# A minibinder against a Parcubacteria polyhydroxyalkanoic acid system protein

An arginine stands at one end of a largely hydrophobic binding site, offering a positive charge and hydrogen bonds beside a stretch of aromatic and aliphatic side chains. It belongs to the target, a polyhydroxyalkanoic acid system protein from the Parcubacteria group.

Target sequence: MQIKFPHKFSRQEAVMRVKYALDEARPTSTRDESTRGGPKPGDEATIDEERWDGDTLHFAFTAQGQHISGSLEVKDKEFELNATLPLMLRLFEGQIQKAIEQQAAQMLG

Starting binder sequence: SVRAVRKNYRKNAKQLKFIERFMLALLVEYYMPDDLSKGEKRKKRRKWKKSFRKKFNKIFKSLKKFFDKQIKLVRAAGGGDDDDND

Predicted structure:
């Protein structure tokens, strides 16, 4: 799955914002509050890899015994997300991509 | 079996929910205006989360329909005897 969305930051600032987004998405950190709608205690959803190769982040998460991996390339004016979905969810990849693109367009304004 | 199909549905639904949360966090971080107060940012996050959840709910419905069809196929093949035991 490949998604491109614009940004307005310097590359350094964009990198920092990606790191904040990873922290917000990190399931084990959400055990702070069960009422926050985060993953349940003991879900073992963790960040397995967070590695920068130049301006490209390589990430991996394990959630519910499944490995989700990909890369996020920080370009001058856009992010390029490449993610490998679990096999069954690839049947819905177009719908997932469309929902994300529609949301980004709505949020951009 | 029907029980196996239902377990696979639940697994995929949890994975889809994780994708929703991950992508929302990424989008919120990218597009949140810097000039808002903490309270204004929290309100905007809540509004965006609701909007994104509505879009993903259509995908969750499609996922459920796919697995409901799989259950019907398994029942037609005589494979499920525990499908009433949720």
């Amino acid at each position: 799955m490949q998604i491109k969305f614009p940004h307005k930051f310097s590359r350094q600032e964009a990198v920092m914002r990606v790191k904040y987004a990873l922290d917000e998405a990190r399931p084990t950190s959400t055990r702070d509050e069960s009422t926050r709608g985060g993953p349940k205690p003991g879900d073992e959803a963790t960040i397995d890899e967070e590695r920068w190769d130049g301006d490209t982040l390589h990430f991996a998460f394990t959630a519910q015994g499944q490995h989700i991996s990909g890369s996020l390339e920080v370009k001058d004016k856009e992010f390029e997300l490449n993610a490998t979905l679990p096999l069954m969810l690839r049947l819905f990849e177009g719908q997932i991509q469309k929902a994300i693109e529609q949301q980004a367009a709505q949020m951009l304004g | 079996s029907v029980r196996a199909v239902r377990k696979n549905y639940r697994k995929n639904a949890k994975q889809l929910k994780f994708i929703e949360r991950f992508m929302l966090a990424l989008l919120v971080e990218y597009y949140m205006p810097d000039d808002l107060s903490k309270g204004e940012k929290r309100k905007k996050r809540r509004k965006w989360k609701k909007s994104f959840r509505k879009k993903f709910n259509k995908i969750f419905k499609s996922l459920k329909k796919f697995f409901d069809k799989q259950i019907k196929l398994v029942r037609a093949a005589g494979g499920g005897d525990d499908d009433d035991n949720d």

The binder's first helix runs from target Q64 and Q66 to that arginine, R17. Its second helix follows the target's helical surface from M107 back to M88. Every structure and outcome here comes from computational prediction, with no assay behind it. Each design is compared with the parent sequence, meaning the best one so far.

## The faces of both helices

The first design combines L16→V, M23→A and S62→Q. Binder L16 rests on target I96, M23 on target F5, L81 and I100, and S62 meets target F92 while hydrogen-bonding to Q95. Against the target, this form is predicted to perform on a par with the parent sequence, which stays. V16 shifts to target L89, A23 keeps only target I100, and Q62 grazes its old partners. New packing between binder I19 and target I96 may offset the losses.

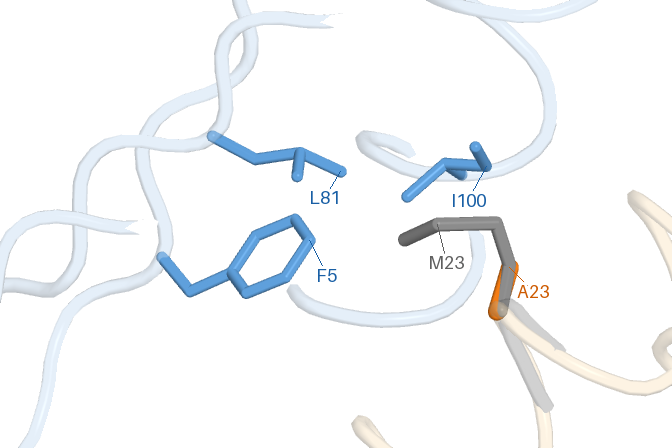
M23→A, with the old side chain gray, the new one orange, and target F5, L81 and I100 blue. Each close-up shows one of several predicted models, with close polar atoms joined by dashes; a bond that most other predictions lack is treated as absent in the text.

Next come R21→F, A25→M and F52→Y. Binder R21 has no lasting partner, binder A25 faces the target's own A25, and F52 lies against target I100 and Q103. The modelled effect on binding is essentially nothing, and the edits are dropped. F21 stays unengaged, M25 keeps the same neighbour, and Y52 cedes target I100 to binder F56, perhaps an even trade.

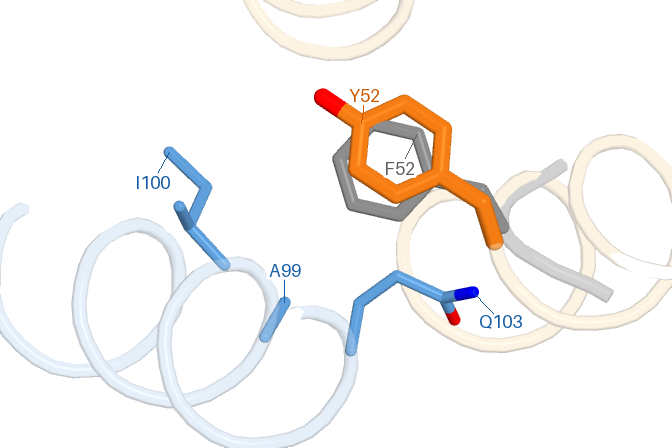
F52→Y beside target A99, I100 and Q103.

L16→E, I19→M and R21→K alter the leucine on target I96, an isoleucine brushing target L85, L89 and I96, and the unpartnered arginine. Together they make predicted binding weaker and are set aside. M19 settles against target L85 and I96, but neither E16 nor K21 holds a contact. Placing a carboxylate at a hydrophobic patch is the likeliest cost, though no design isolates it.

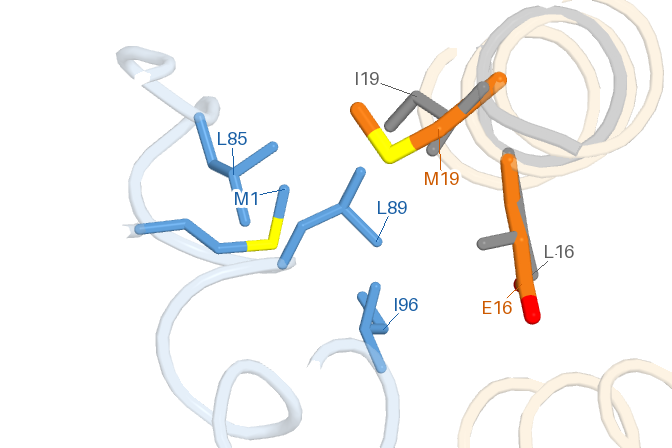
I19→M and L16→E near target M1, L85, L89 and I96.

R21→W changes the unpartnered binder arginine alone. The computed verdict is inconsequential, so the parent sequence stands. W21 only skims target K40, suggesting that this position lies outside the main interface.

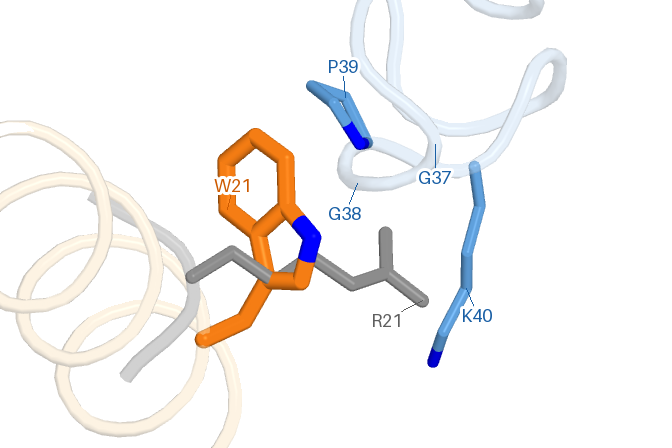
R21→W beside target G37, G38, P39 and K40.

I19→F enlarges the residue lying loosely by target L85, L89 and I96. This form is expected to match the parent sequence and is not kept. F19 reaches target M1, I68 and I96 while binder M23 loses target F5, so the ring may merely redistribute packing.

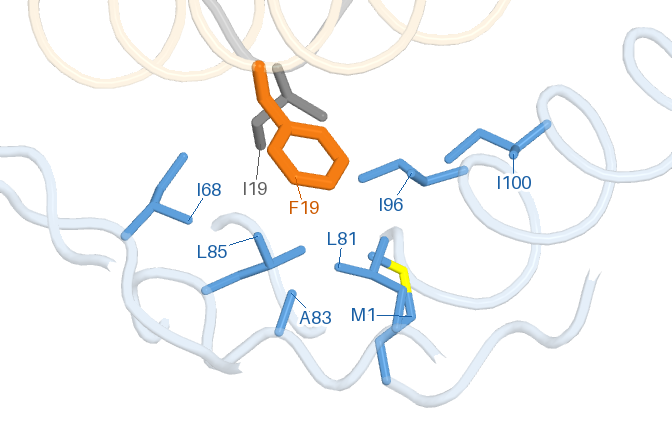
I19→F among target M1, I68, L85 and I96.

F56→Y adds a hydroxyl to the ring resting on target A99. It does essentially nothing to predicted binding, and F56 remains. Y56 sits lightly against target I96 and A99, and binder F52 picks up target A99, possibly compensating.

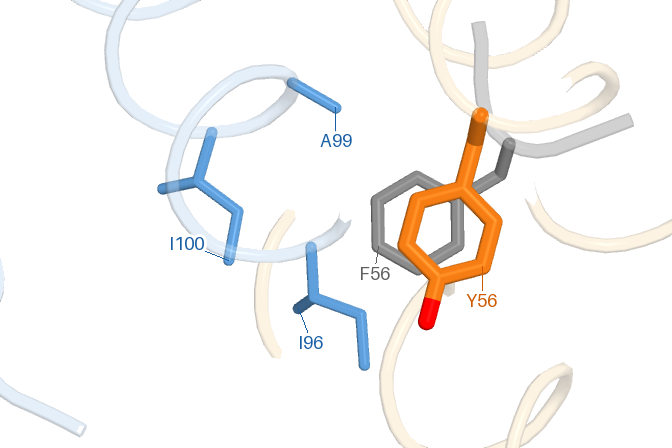
F56→Y near target I96, A99 and I100.

## Around target R17 and along the second helix

Another design joins L16→K, E29→L and Y30→F. Binder L16 touches target I96, E29 forms a salt bridge with target R17 and lies along Y20 and A21, and Y30 nestles among target F5, V18 and F79. The edits make predicted binding far weaker and are discarded. The binder cannot be placed reliably, so contacts offer no explanation. A charge at position 16 is again a suspect, alongside the other changes.

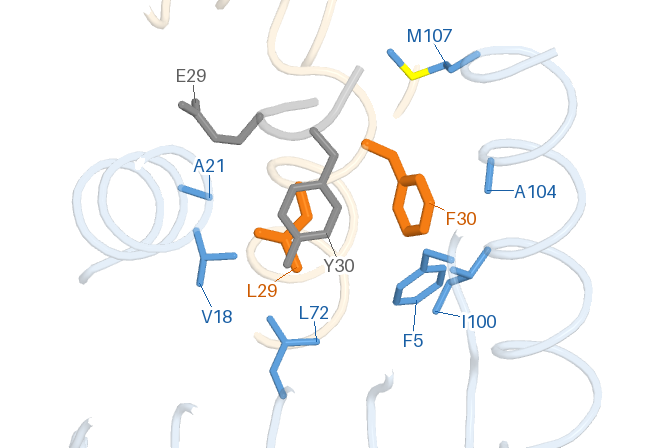
Y30→F and E29→L with target F5, V18, A21 and L72.

E29→W, W48→M and F52→S replace that same glutamate, the tryptophan on target M107, and the phenylalanine on target I100 and Q103. The computed verdict is severely detrimental, and the parent sequence stays. Again no dependable arrangement emerges. Crowding near target R17 and the removal of aromatic bulk from the second helix are both plausible causes.

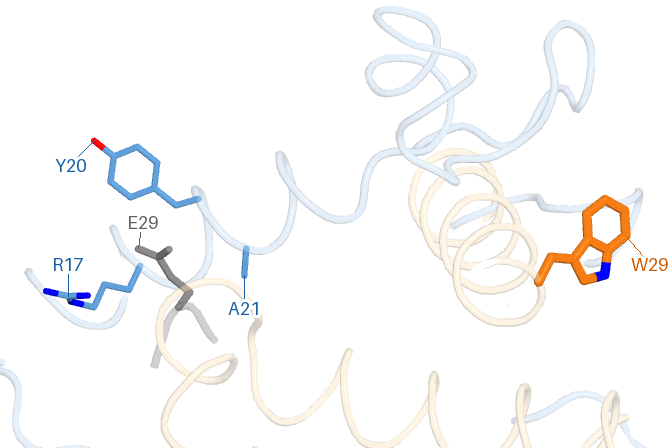
E29→W laid onto the earlier design's pose, beside target R17, Y20 and A21.

L63→Q puts an amide where leucine meets target F92. In the model this form performs level with the parent sequence, so L63 is retained. Q63 still touches target F92, probably through its methylene groups.

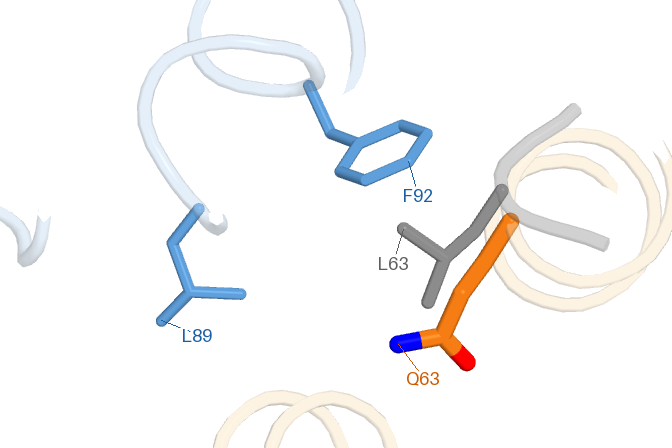
L63→Q near target L89 and F92.

L26→M, E29→G and F52→L change the leucine on target F5 and A21, the glutamate paired with target R17, and the ring on target I100 and Q103. Their predicted effect is to improve binding, and this design becomes the parent sequence. M26 keeps target A21 and L52 keeps target Q103. G29 gives up the salt bridge, but binder Y30 and M32 gain backbone hydrogen bonds to target R17. Glycine may leave room for the arginine to approach the main chain, although the credit cannot be divided among the edits.

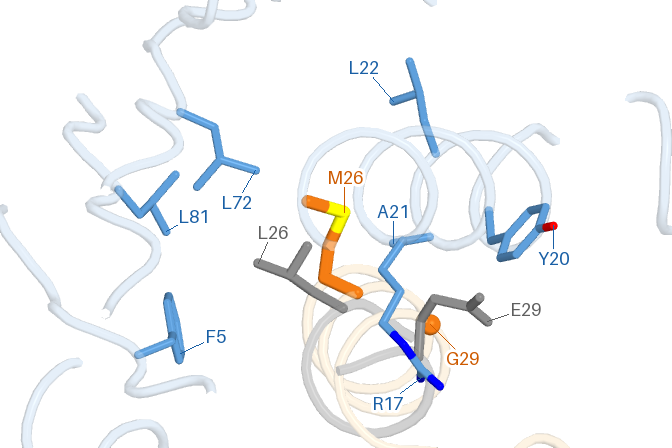
E29→G and L26→M with target F5, R17, Y20 and A21.

## The target's M88 to Q95 stretch and the first helix

N12→V, I59→N and S62→D affect residues touching, respectively, target M88, target Q95 and I96, and target F92 and Q95. They make predicted binding no different and are not carried forward. V12 adds target L89, N59 adds a hydrogen bond to target Q95, and D62 preserves the serine's contacts. The target's glutamine probably helps this edge accommodate polar partners.

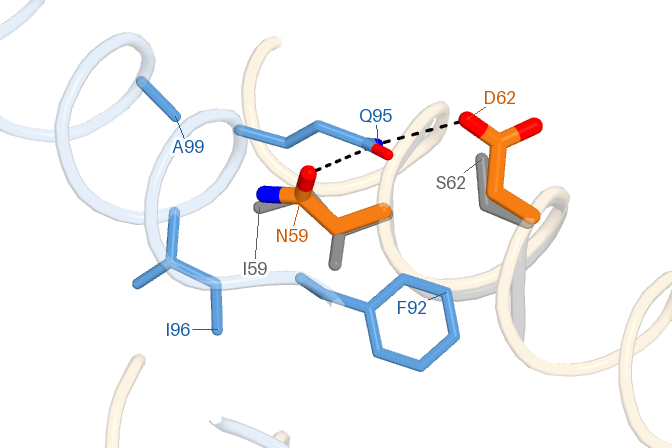
I59→N and S62→D beside target F92, Q95, I96 and A99.

M26→V, Y31→K and F67→M come together. Binder M26 contacts target A21, F67 contacts target M88, and Y31 covers target A104, M107 and L108 while hydrogen-bonding to the backbone of target P6. The modelled verdict is detrimental, and the edits are dropped. V26 hardly reaches target A21, K31 retains only target M107 and L108, and M67 disengages. Binder Y30 also loses its backbone bond to target R17. The cost may be spread across these losses.

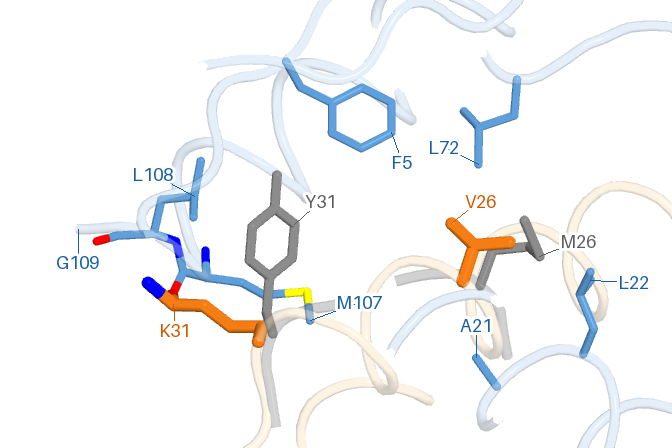
Y31→K and M26→V with target F5, A21, M107 and L108.

A25→V enlarges the binder alanine that now touches target E24 and A25. This form is predicted to perform as the parent sequence does, so alanine stays. Valine has the same partners, and its extra methyl groups apparently find little to fill.

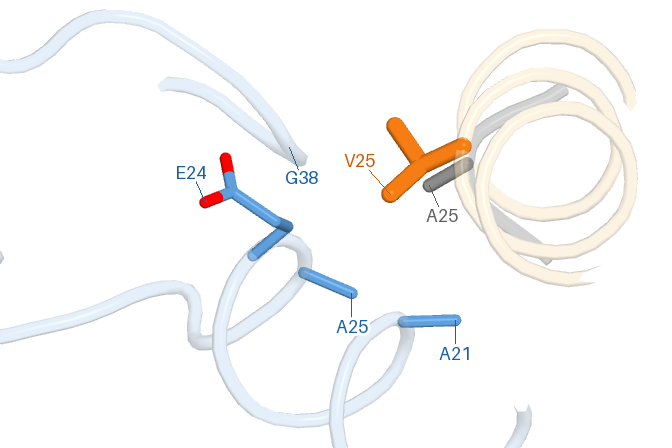
Binder A25→V near target A21, E24, A25 and G38.

## The two ends of the first helix's contact face

Q15→V replaces a glutamine lying against target Q66 and P86. What it does to modelled binding is improve it, and V15 enters the parent sequence. Valine contacts target A63, Q64, Q66 and L89, while binder F22 regains target L22. A compact nonpolar side chain seems to fit this recess better than a long, flexible amide.

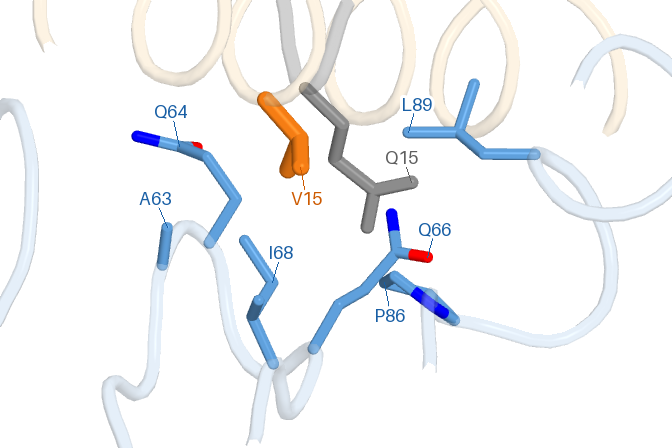
Q15→V among target A63, Q64, Q66, P86 and L89.

Y30→I replaces a tyrosine that sits among target F5, V18 and F79 and makes a backbone bond to target R17. The edit makes predicted binding stronger and is carried forward. I30 keeps all of these except target F5, which binder Y31 takes up, and binder M26 gains target L22. The smaller side chain may let the helix seat more closely, with no hydroxyl to bury.

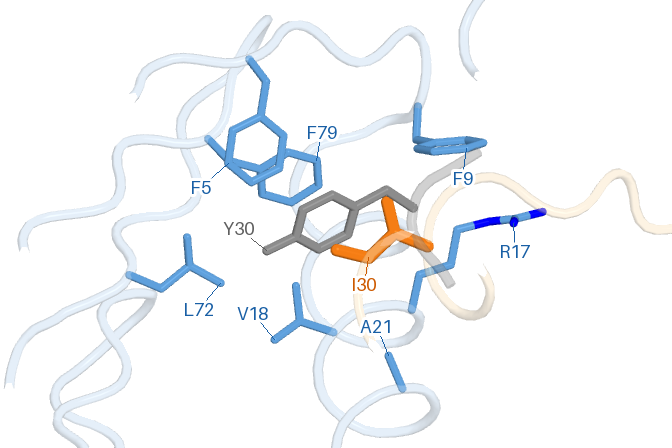
Y30→I with target F5, R17, V18 and F79.

Y31→V removes the ring spanning target F5, A104, M107 and L108, along with its hydrogen bond to target P6. The computed verdict is inconsequential, and Y31 stays. V31 holds target M107 and L108 while binder L27 gains target A104. Nonpolar cover appears sufficient here, without the hydrogen bond.

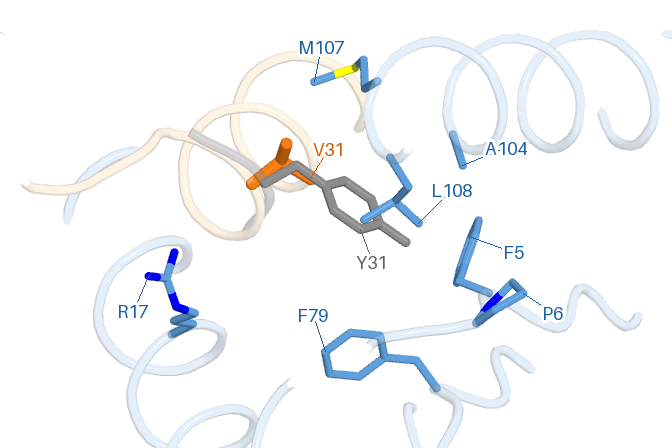
Y31→V near target F5, P6, A104, M107 and L108.

## The whole interface

The best design carries Q15→V, L26→M, E29→G, Y30→I and F52→L. It is predicted to bind far better than the start, and its interface is modelled with confidence.

Final binder sequence: SVRAVRKNYRKNAKVLKFIERFMLAMLVGIYMPDDLSKGEKRKKRRKWKKSLRKKFNKIFKSLKKFFDKQIKLVRAAGGGDDDDND

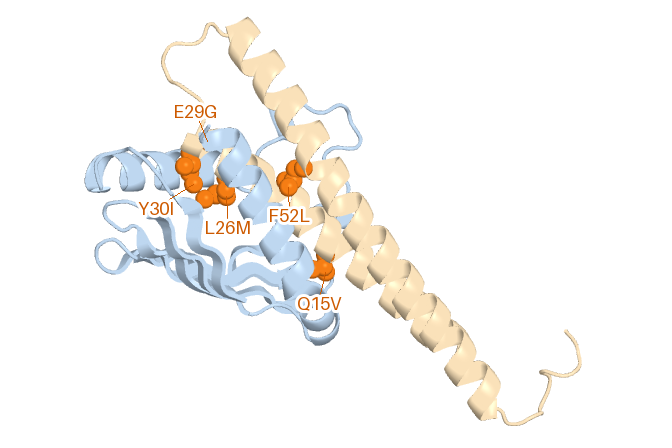
The final complex, with the target pale blue, the binder pale orange, and side chains that differ from the start as orange spheres.

The predictions favor a hydrophobic first helix with compact, branched residues at either end of its contact face: valine at binder position 15, against target A63 and L89, and isoleucine at 30, against target V18 and F79. Each is supported by a single edit. Between them, binder F18, F22, M26 and L27 supply packing. Target R17 is met by the binder's backbone at 30 and 32 and by a salt bridge from binder D34. Glycine at 29 suits this arrangement, though its evidence is shared with M26 and L52.

On the second helix, the favored design surrounds target Q103 with binder W48, S51, L52 and K55, and covers target F92 with binder L63 and F66. The single edits tried at binder positions 19, 21, 25, 56 and 63 change little, as does valine at 31.

The predictions argue against designs with a charge at binder position 16, a bulky hydrophobic residue at 29, serine at 52, or lysine at 31 together with valine at 26. Each of these cautions rests on combined edits, so none is established alone.